# Side-chain swaps in a minibinder against the molybdopterin synthase catalytic subunit

The starting design was an 88-residue minibinder that lay with its third and fourth helices against the target, the molybdopterin synthase catalytic subunit from Alphaproteobacteria. Nothing was measured in the laboratory: all structures and outcomes were computed.

Target: MSVTLQPDDFDISSELDALIGGRTSVGAAVTFTGLVRDMVKDQRISAMTLEHYPAMAQAELERIEAEAHAKWPDLTDSRIIHRFGTLEPGDRIVLVITLSSHRQVAFEAAEFIMDFLKTRAPFWKKESLADGQSDWVKASLKDDEALDRWKEQ

Starting design: MTKEELEQRVYEIVMEYKGDPDLDTREMKKLIEQQVNEGQDLEDIMRAVFGVLDQLLAEGKLSLEEAVDRFFRPQNVYHEVKEALAAQ

Predicted complex (target, then binder):
């Protein structure tokens, strides 16, 4: 398992192949990629800028990944790549890869990582609109509510 | 105040209130509001504040919980300060 923060794009196929590493015990691989959308609330986006604080972002993403491995002992391996800097509509933002012998574990762990990443990762996201306005994105109540399904009774 | 003075004040707040995130967060937001009221740019102040927190984490002087979990998400602080100033 590893976390990389980088400004540059990534190659999904290369990252997947490297993570599997020829292990035939892997029965499922899930890849998730977040993309910059061209619209937010009916307004066209010209750019999305992600600022981060390297130590906090690295450590928080590593903690989320470790929590996923603790929650699913059958999670064989995982990979997180998160970009920073200025991105344009259609650009890839984040890659999450999960490997397991069981597809349900791979799917659930990927979703867990993304739900916590969206709410807890210390990225500062600015959306620039086509009309020249920009602002920093507020935390979403829907994103915070998505975490409720991961709570244990 | 200068950038260096701001950074020193952030350090002092963190170290004085370490382990009490409600007080740490409150004093930090007060500092940020004061600097905006003195004419400093909110984005620049926020970068300085979170830059100090990030450095303290990297040096092992803060835990990850102290740095991230207790309302130090930049987007939350930024908007809370903007809303507080607009209500004055």
């Amino acid at each position: 398992m590893s976390v990389t923060l980088q400004p540059d794009d990534f190659d999904i196929s290369s990252e997947l192949d490297a993570l599997i590493g020829g292990r035939t015990s892997v029965g499922a691989a899930v890849t998730f990629t977040g993309l910059v959308r061209d619209m937010v609330k009916d307004q066209r986006i010209s750019a999305m800028t992600l600022e981060h604080y390297p130590a906090m972002a690295q450590a928080e993403l590593e903690r989320i990944e470790a929590e996923a491995h603790a929650k699913w002992p059958d999670l064989t391996d995982s990979r997180i790549i998160h970009r920073f800097g200025t991105l344009e509509p259609g650009d890839r933002i984040v890659l999450v890869i999960t490997l397991s012998s069981h597809r349900q574990v791979a799917f659930e762990a990927a979703e867990f990582i993304m739900d916590f990443l969206k709410t807890r990762a210390p990225f500062w996201k600015k959306e620039s609109l086509a009309d020249g306005q920009s602002d920093w994105v507020k935390a979403s109540l829907k994103d915070d509510e998505a975490l409720d399904r991961w709570k244990e009774q | 105040m200068t950038k260096e003075e701001l950074e020193q004040r952030v350090y002092e707040i963190v170290m004085e209130y370490k382990g009490d995130p409600d007080l740490d967060t409150r004093e930090m937001k007060k500092l940020i509001e004061q600097q905006v009221n003195e004419g400093q740019d909110l984005e620049d102040i926020m970068r300085a504040v979170f830059g100090v927190l990030d450095q303290l984490l990297a040096e092992g002087k803060l835990s990850l919980e102290e740095a991230v979990d207790r309302f130090f998400r930049p987007q939350n602080v930024y908007h809370e300060v903007k809303e507080a100033l607009a209500a004055q």

At one end of the interface, binder Phe50, Asp54, Leu57, Leu64, Ala67 and Val68 covered the target's Tyr53 and the helix running from Pro54 through Arg63. At the other, binder Glu43, Met46, Arg47 and Tyr78 gathered around the target's strand residues Trp124 and Trp136. Each candidate was built on, and compared with, the best design up to that point, called the reference.

## 1. Asparagine in place of Asp41, arginine in place of Gln75

Binder Asp41, in a loop, had no stable target contact. Gln75, on helix 4, only grazed target Phe123, Trp124 and Val137 through Ala139. Together, the swaps were predicted to strengthen binding, and both entered the reference.

Asn41 remained uninvolved, while Arg75 lay against Trp124. Binder Phe50 also reached Trp124, and Phe71 met target Tyr53 and Met56. Binder Asp69 lost both a salt bridge to Arg63 and an unfavorable approach to Glu60. Better aromatic packing may have helped, but neither swap could be credited alone.

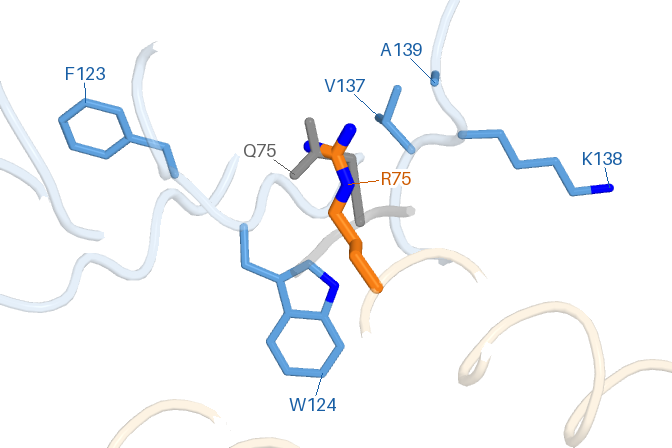
Arginine in place of Gln75 near target Phe123, Trp124, Val137, Lys138 and Ala139, with the old side chain gray, the new one orange and target residues blue. The close-ups each come from a single predicted structure, whose polar contacts are dashed; a bond that most other predictions lack is treated as absent in the text.

## 2. Isoleucine in place of Leu57

Binder Leu57, on helix 3, rested on target Ala55 and Met56. Introduced into the reference, isoleucine severely impaired predicted binding and was dropped.

No reliable pose emerged, so its contacts could not be read. Isoleucine branches next to the backbone and suits helices less well than leucine, which may have disturbed the fit.

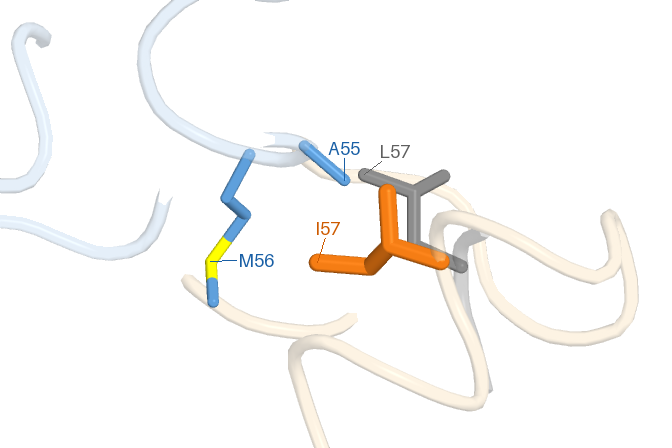
Isoleucine in place of Leu57, overlaid on the reference's pose beside target Ala55 and Met56.

## 3. Serine in place of Pro74

In the reference, binder Pro74 on helix 4 had no lasting hold on the target. The candidate was expected to bind more tightly and became the new reference.

Ser74 made no stable contact either, and some interactions disappeared, including binder Glu43's salt bridge to target Lys126 and His79's hydrogen bond to Trp136. The contacts did not explain the gain. Proline lacks a backbone amide hydrogen, so removing it may have let the helix form more regularly.

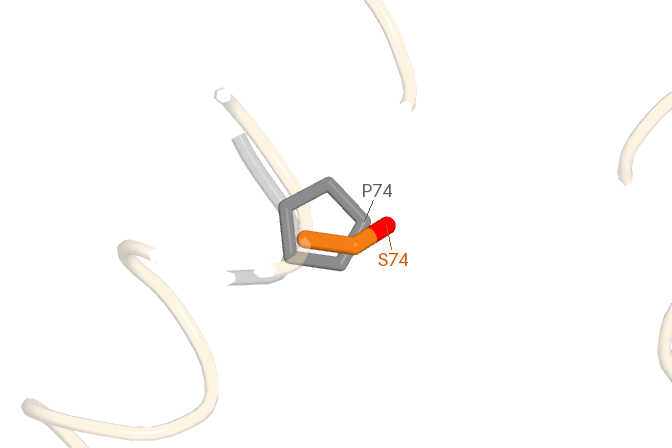
Serine in place of Pro74, with no target residue near enough to draw.

## 4. Glutamine in place of Arg75

Binder Arg75 lay against target Trp124, and this swap restored the starting residue. On this prediction, binding was essentially unchanged, so arginine stayed.

Gln75 now also packed against Trp124 and hydrogen-bonded to the backbone of target Phe123. With Asn41 and Ser74 present, a positive charge here appeared unnecessary.

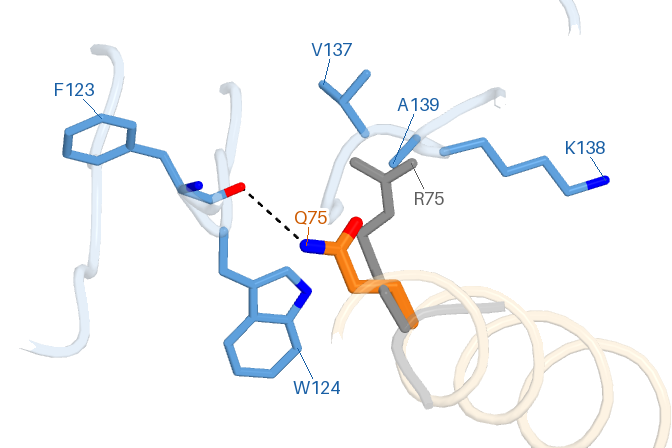
Glutamine in place of Arg75 near target Phe123, Trp124, Val137, Lys138 and Ala139.

## 5. Aspartate in place of Glu43

Binder Glu43, on helix 3, touched target Trp124 and Trp136 and hydrogen-bonded to the latter. The swap did not appreciably alter modelled binding and was not kept.

Asp43 preserved these interactions, suggesting that the extra length of glutamate was dispensable.

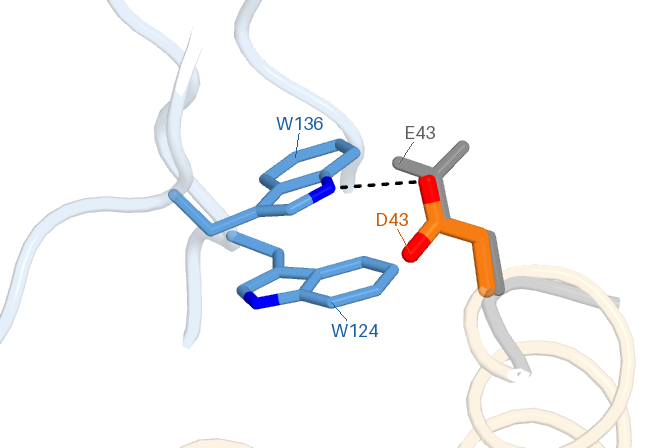
Aspartate in place of Glu43 beside target Trp124 and Trp136.

## 6. Leucine in place of Gln40

Binder Gln40 sat in a loop without persistent target contact. The candidate was predicted to be on par with the reference, which stood.

Leu40 was equally detached, so the added hydrophobic group probably had no target surface to bury against.

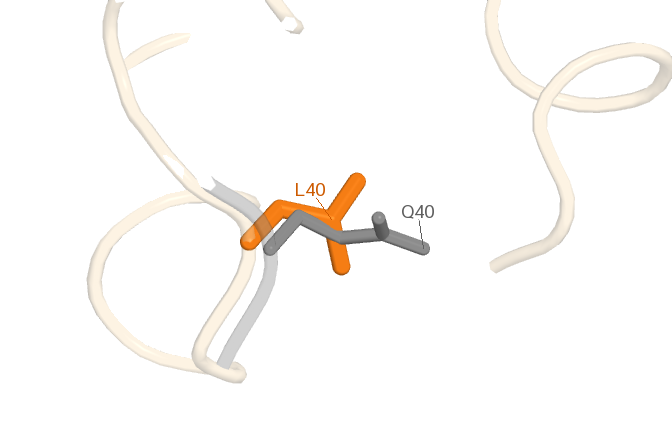
Leucine in place of Gln40, with no target residue within drawing range.

## 7. Phenylalanine in place of Leu64

Binder Leu64, on helix 4, fitted against target Ala59, Glu60 and Arg63. By the prediction, phenylalanine made binding much weaker, and it was rejected.

Phe64 kept the same partners, but the surrounding contacts shifted. Binder Val68 left target Glu60 and Phe71 left Trp124, while Glu65 formed a salt bridge with Arg63, Phe72 reached Pro122 and Arg75 bonded to the Phe123 backbone. The larger, rigid ring may have displaced helix 4 in a way the new interactions could not offset.

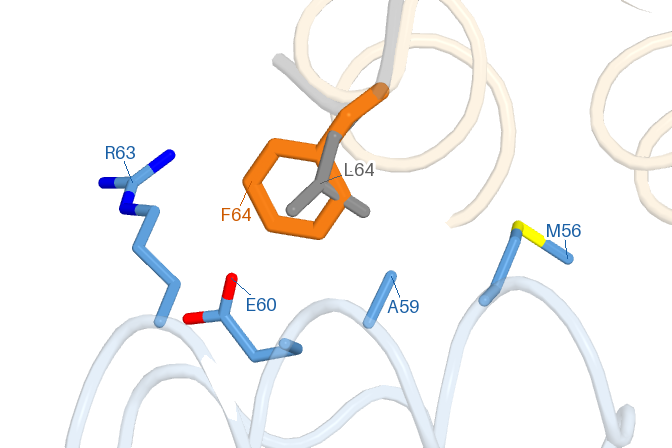
Phenylalanine in place of Leu64 among target Met56, Ala59, Glu60 and Arg63.

## 8. Methionine in place of Leu57

This swap replaced the binder leucine covering target Ala55 and Met56. It left predicted binding about the same and was not adopted.

Met57 retained those contacts and extended to target Ala59. Its flexible, unbranched chain apparently adapted where isoleucine had not, although the extra reach brought no evident benefit.

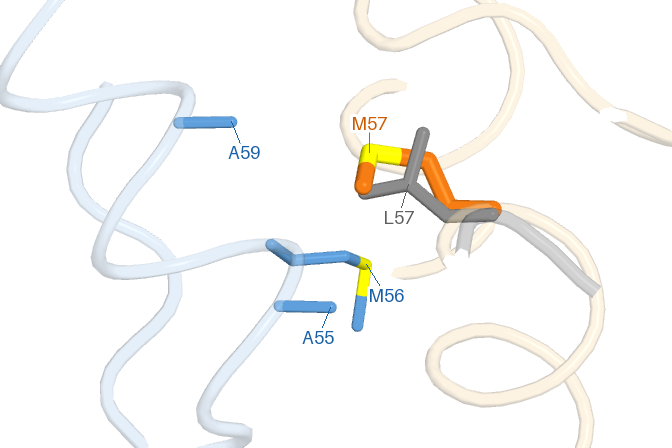
Methionine in place of Leu57 beside target Ala55, Met56 and Ala59.

## 9. Arginine in place of Gly51

Binder Gly51, on helix 3, only brushed target Tyr53. The candidate was expected to bind about as well as the reference, and glycine remained.

Arg51 made similarly marginal contact. The position probably had room for a long side chain but offered it no useful partner.

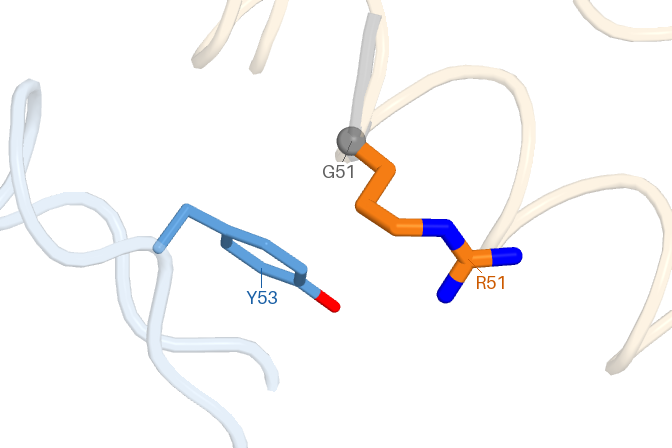
Arginine in place of Gly51 near target Tyr53.

## 10. Lysine in place of Arg75

Binder Arg75, packed against target Trp124, was exchanged for another positively charged residue. The prediction showed no clear difference in binding, and the reference was retained.

Lys75 stayed on Trp124 and hydrogen-bonded to the target's Phe123 backbone, while binder Phe71 lost contact with Trp124. As with glutamine, arginine's particular end group seemed replaceable.

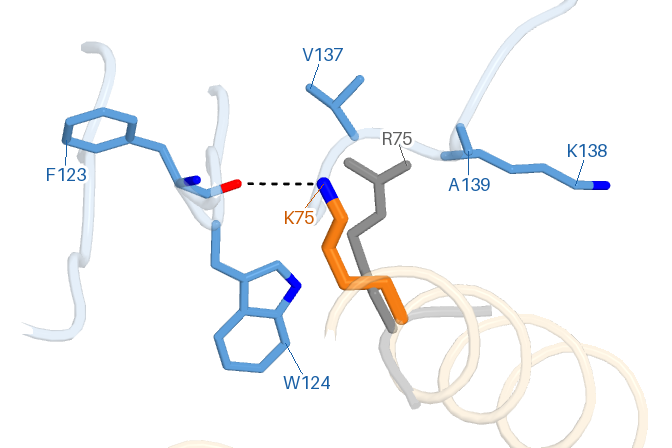
Lysine in place of Arg75 near target Phe123, Trp124, Val137, Lys138 and Ala139.

## 11. Valine in place of Glu43

Binder Glu43 contacted both target Trp124 and Trp136, with a hydrogen bond to Trp136. Valine had little effect on computed binding and was not carried forward.

Val43 touched both tryptophans without the hydrogen bond. Together with the aspartate result, this suggested that packing here was sufficient, with or without a negative charge.

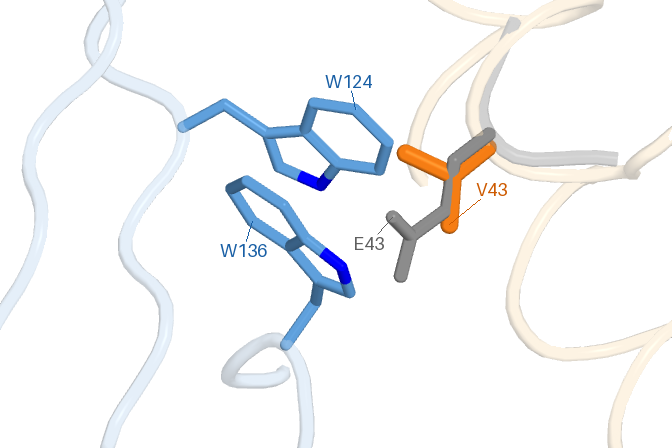
Valine in place of Glu43 beside target Trp124 and Trp136.

## 12. Lysine in place of Tyr78

Binder Tyr78, on helix 4, spanned target Trp124 and Trp136. The candidate was predicted to bind far more loosely than the reference and was discarded.

Lys78 reached Trp124 but no longer Trp136. A narrow, charged chain probably could not replace the broad ring that had covered both tryptophans.

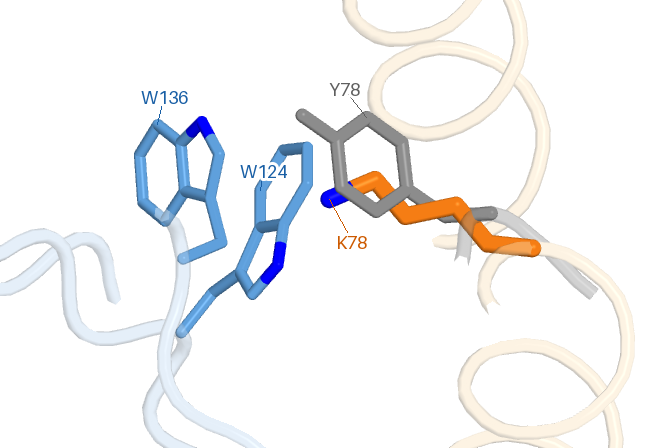
Lysine in place of Tyr78 beside target Trp124 and Trp136.

## 13. Histidine in place of Arg47, serine in place of Arg75

Binder Arg47, on helix 3, formed a salt bridge with target Glu51, and Arg75 leaned on Trp124. On this prediction, the pair made no real difference to binding, and neither swap was kept.

His47 hydrogen-bonded to Glu51 and packed against Trp124, whereas Ser75 only skimmed Trp124 and Ala139. Binder Tyr78 gained a hydrogen bond to target Asp135. Either the arginines contributed little or the new contacts compensated for them.

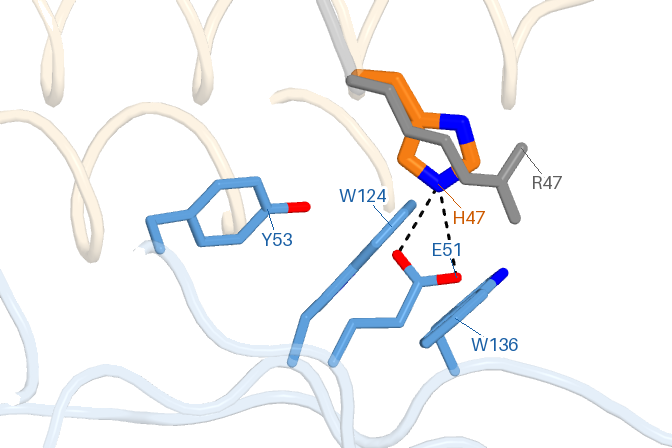
Histidine in place of Arg47 near target Glu51, Tyr53, Trp124 and Trp136.

## 14. Lysine in place of Leu57

Here a charged residue replaced the binder leucine lying on target Ala55 and Met56. Predicted binding was largely unaffected, and leucine stayed.

Lys57 kept both contacts, presumably through its hydrocarbon stem. Along with the methionine and isoleucine results, this pointed to shape mattering more than overall hydrophobicity.

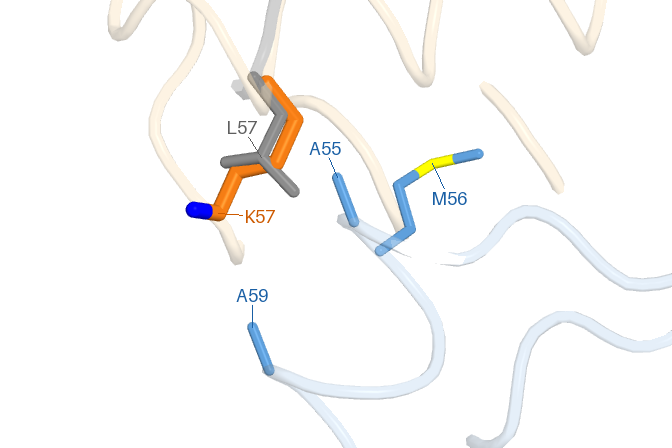
Lysine in place of Leu57 beside target Ala55, Met56 and Ala59.

## 15. Alanine in place of Leu53, glycine in place of Ala58

In the reference, binder Leu53 and Ala58, both on helix 3, lightly touched target Met56 and Ala55, respectively. The candidate was expected to match the reference, which was left unchanged.

The smaller residues stayed in faint contact with the same partners. Binder Val68 regained target Met56 and Arg75 reached Ala139, while Asp54 left Pro54. Both trimmed side chains were probably peripheral.

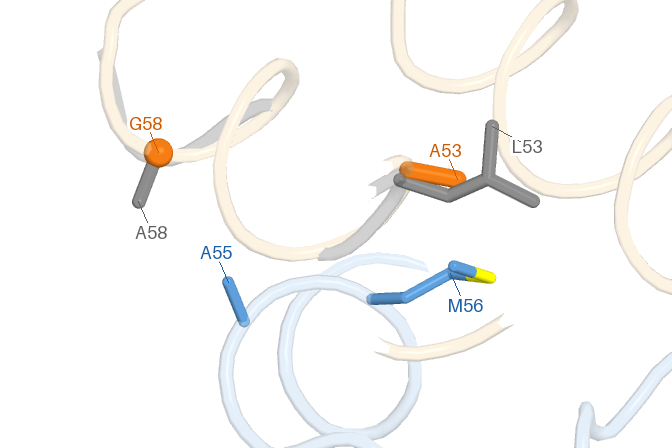
Alanine in place of Leu53 and glycine in place of Ala58 near target Ala55 and Met56.

## 16. Lysine in place of Met46, tryptophan in place of Leu57

On helix 3, binder Met46 rested on target Trp124, and Leu57 on Ala55 and Met56. The prediction gave much weaker binding for the pair, and both were rejected.

Lys46 formed a salt bridge with target Glu51 and touched both Trp124 and Trp136. Trp57 extended to Ala59 and hydrogen-bonded to the Ala55 backbone. However, binder Asp54 lost its own bond to that backbone and its contact with Pro54, and Glu43 left Trp124. Crowding at position 57 or charge beside the tryptophans could have been responsible, but the swaps were not tested separately.

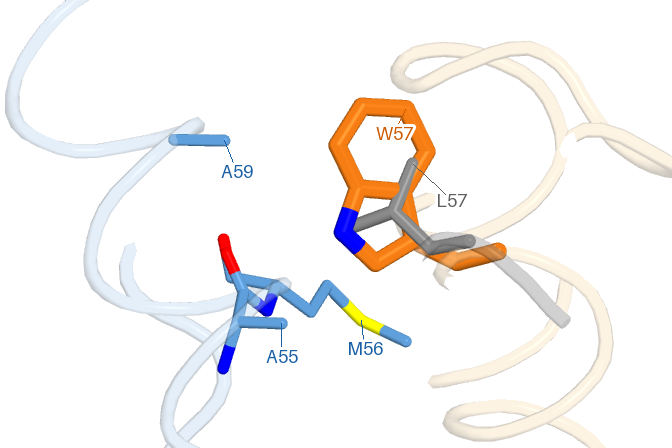
Tryptophan in place of Leu57 beside target Ala55, Met56 and Ala59.

## Best design and what the predictions favored

The best design was candidate 3, carrying Asn41, Ser74 and Arg75. Its interface was confidently modelled, and its predicted binding was far stronger than that of the starting design.

Final design: MTKEELEQRVYEIVMEYKGDPDLDTREMKKLIEQQVNEGQNLEDIMRAVFGVLDQLLAEGKLSLEEAVDRFFRSRNVYHEVKEALAAQ

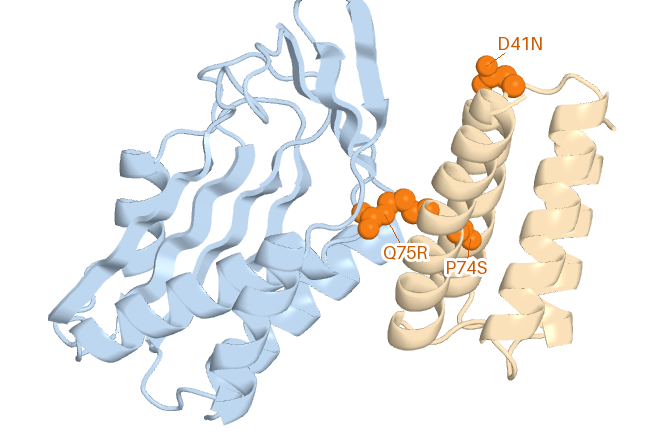
The whole final complex, with the target pale blue, the binder pale orange and side chains that differ from the start as orange spheres.

The predictions favored broad coverage of the target's aromatic patch. Binder Tyr78 spanned Trp124 and Trp136, while Phe50 and Phe71 linked Tyr53 to Trp124, with Met46 alongside. At the target helix, binder Asp54 hydrogen-bonded to the backbone of Ala55 and Met56, well placed for an acid at the positive end of a helix. Positions 50, 54 and 71 were never varied, so their importance rested on contacts alone, as did that of the salt bridge from binder Glu83 to target Lys138.

On the binder, the predictions favored an aromatic ring over lysine at 78, leucine over phenylalanine at 64, and serine over proline at 74. Position 57 accepted leucine, methionine or lysine. Positions 43 and 75 tolerated varied side chains, and the swaps at 40 and 51 added nothing. Besides lysine at 78 and phenylalanine at 64, the changes to avoid were isoleucine at 57 and the combination of Lys46 with Trp57, even where a bulkier or charged residue brought new contacts.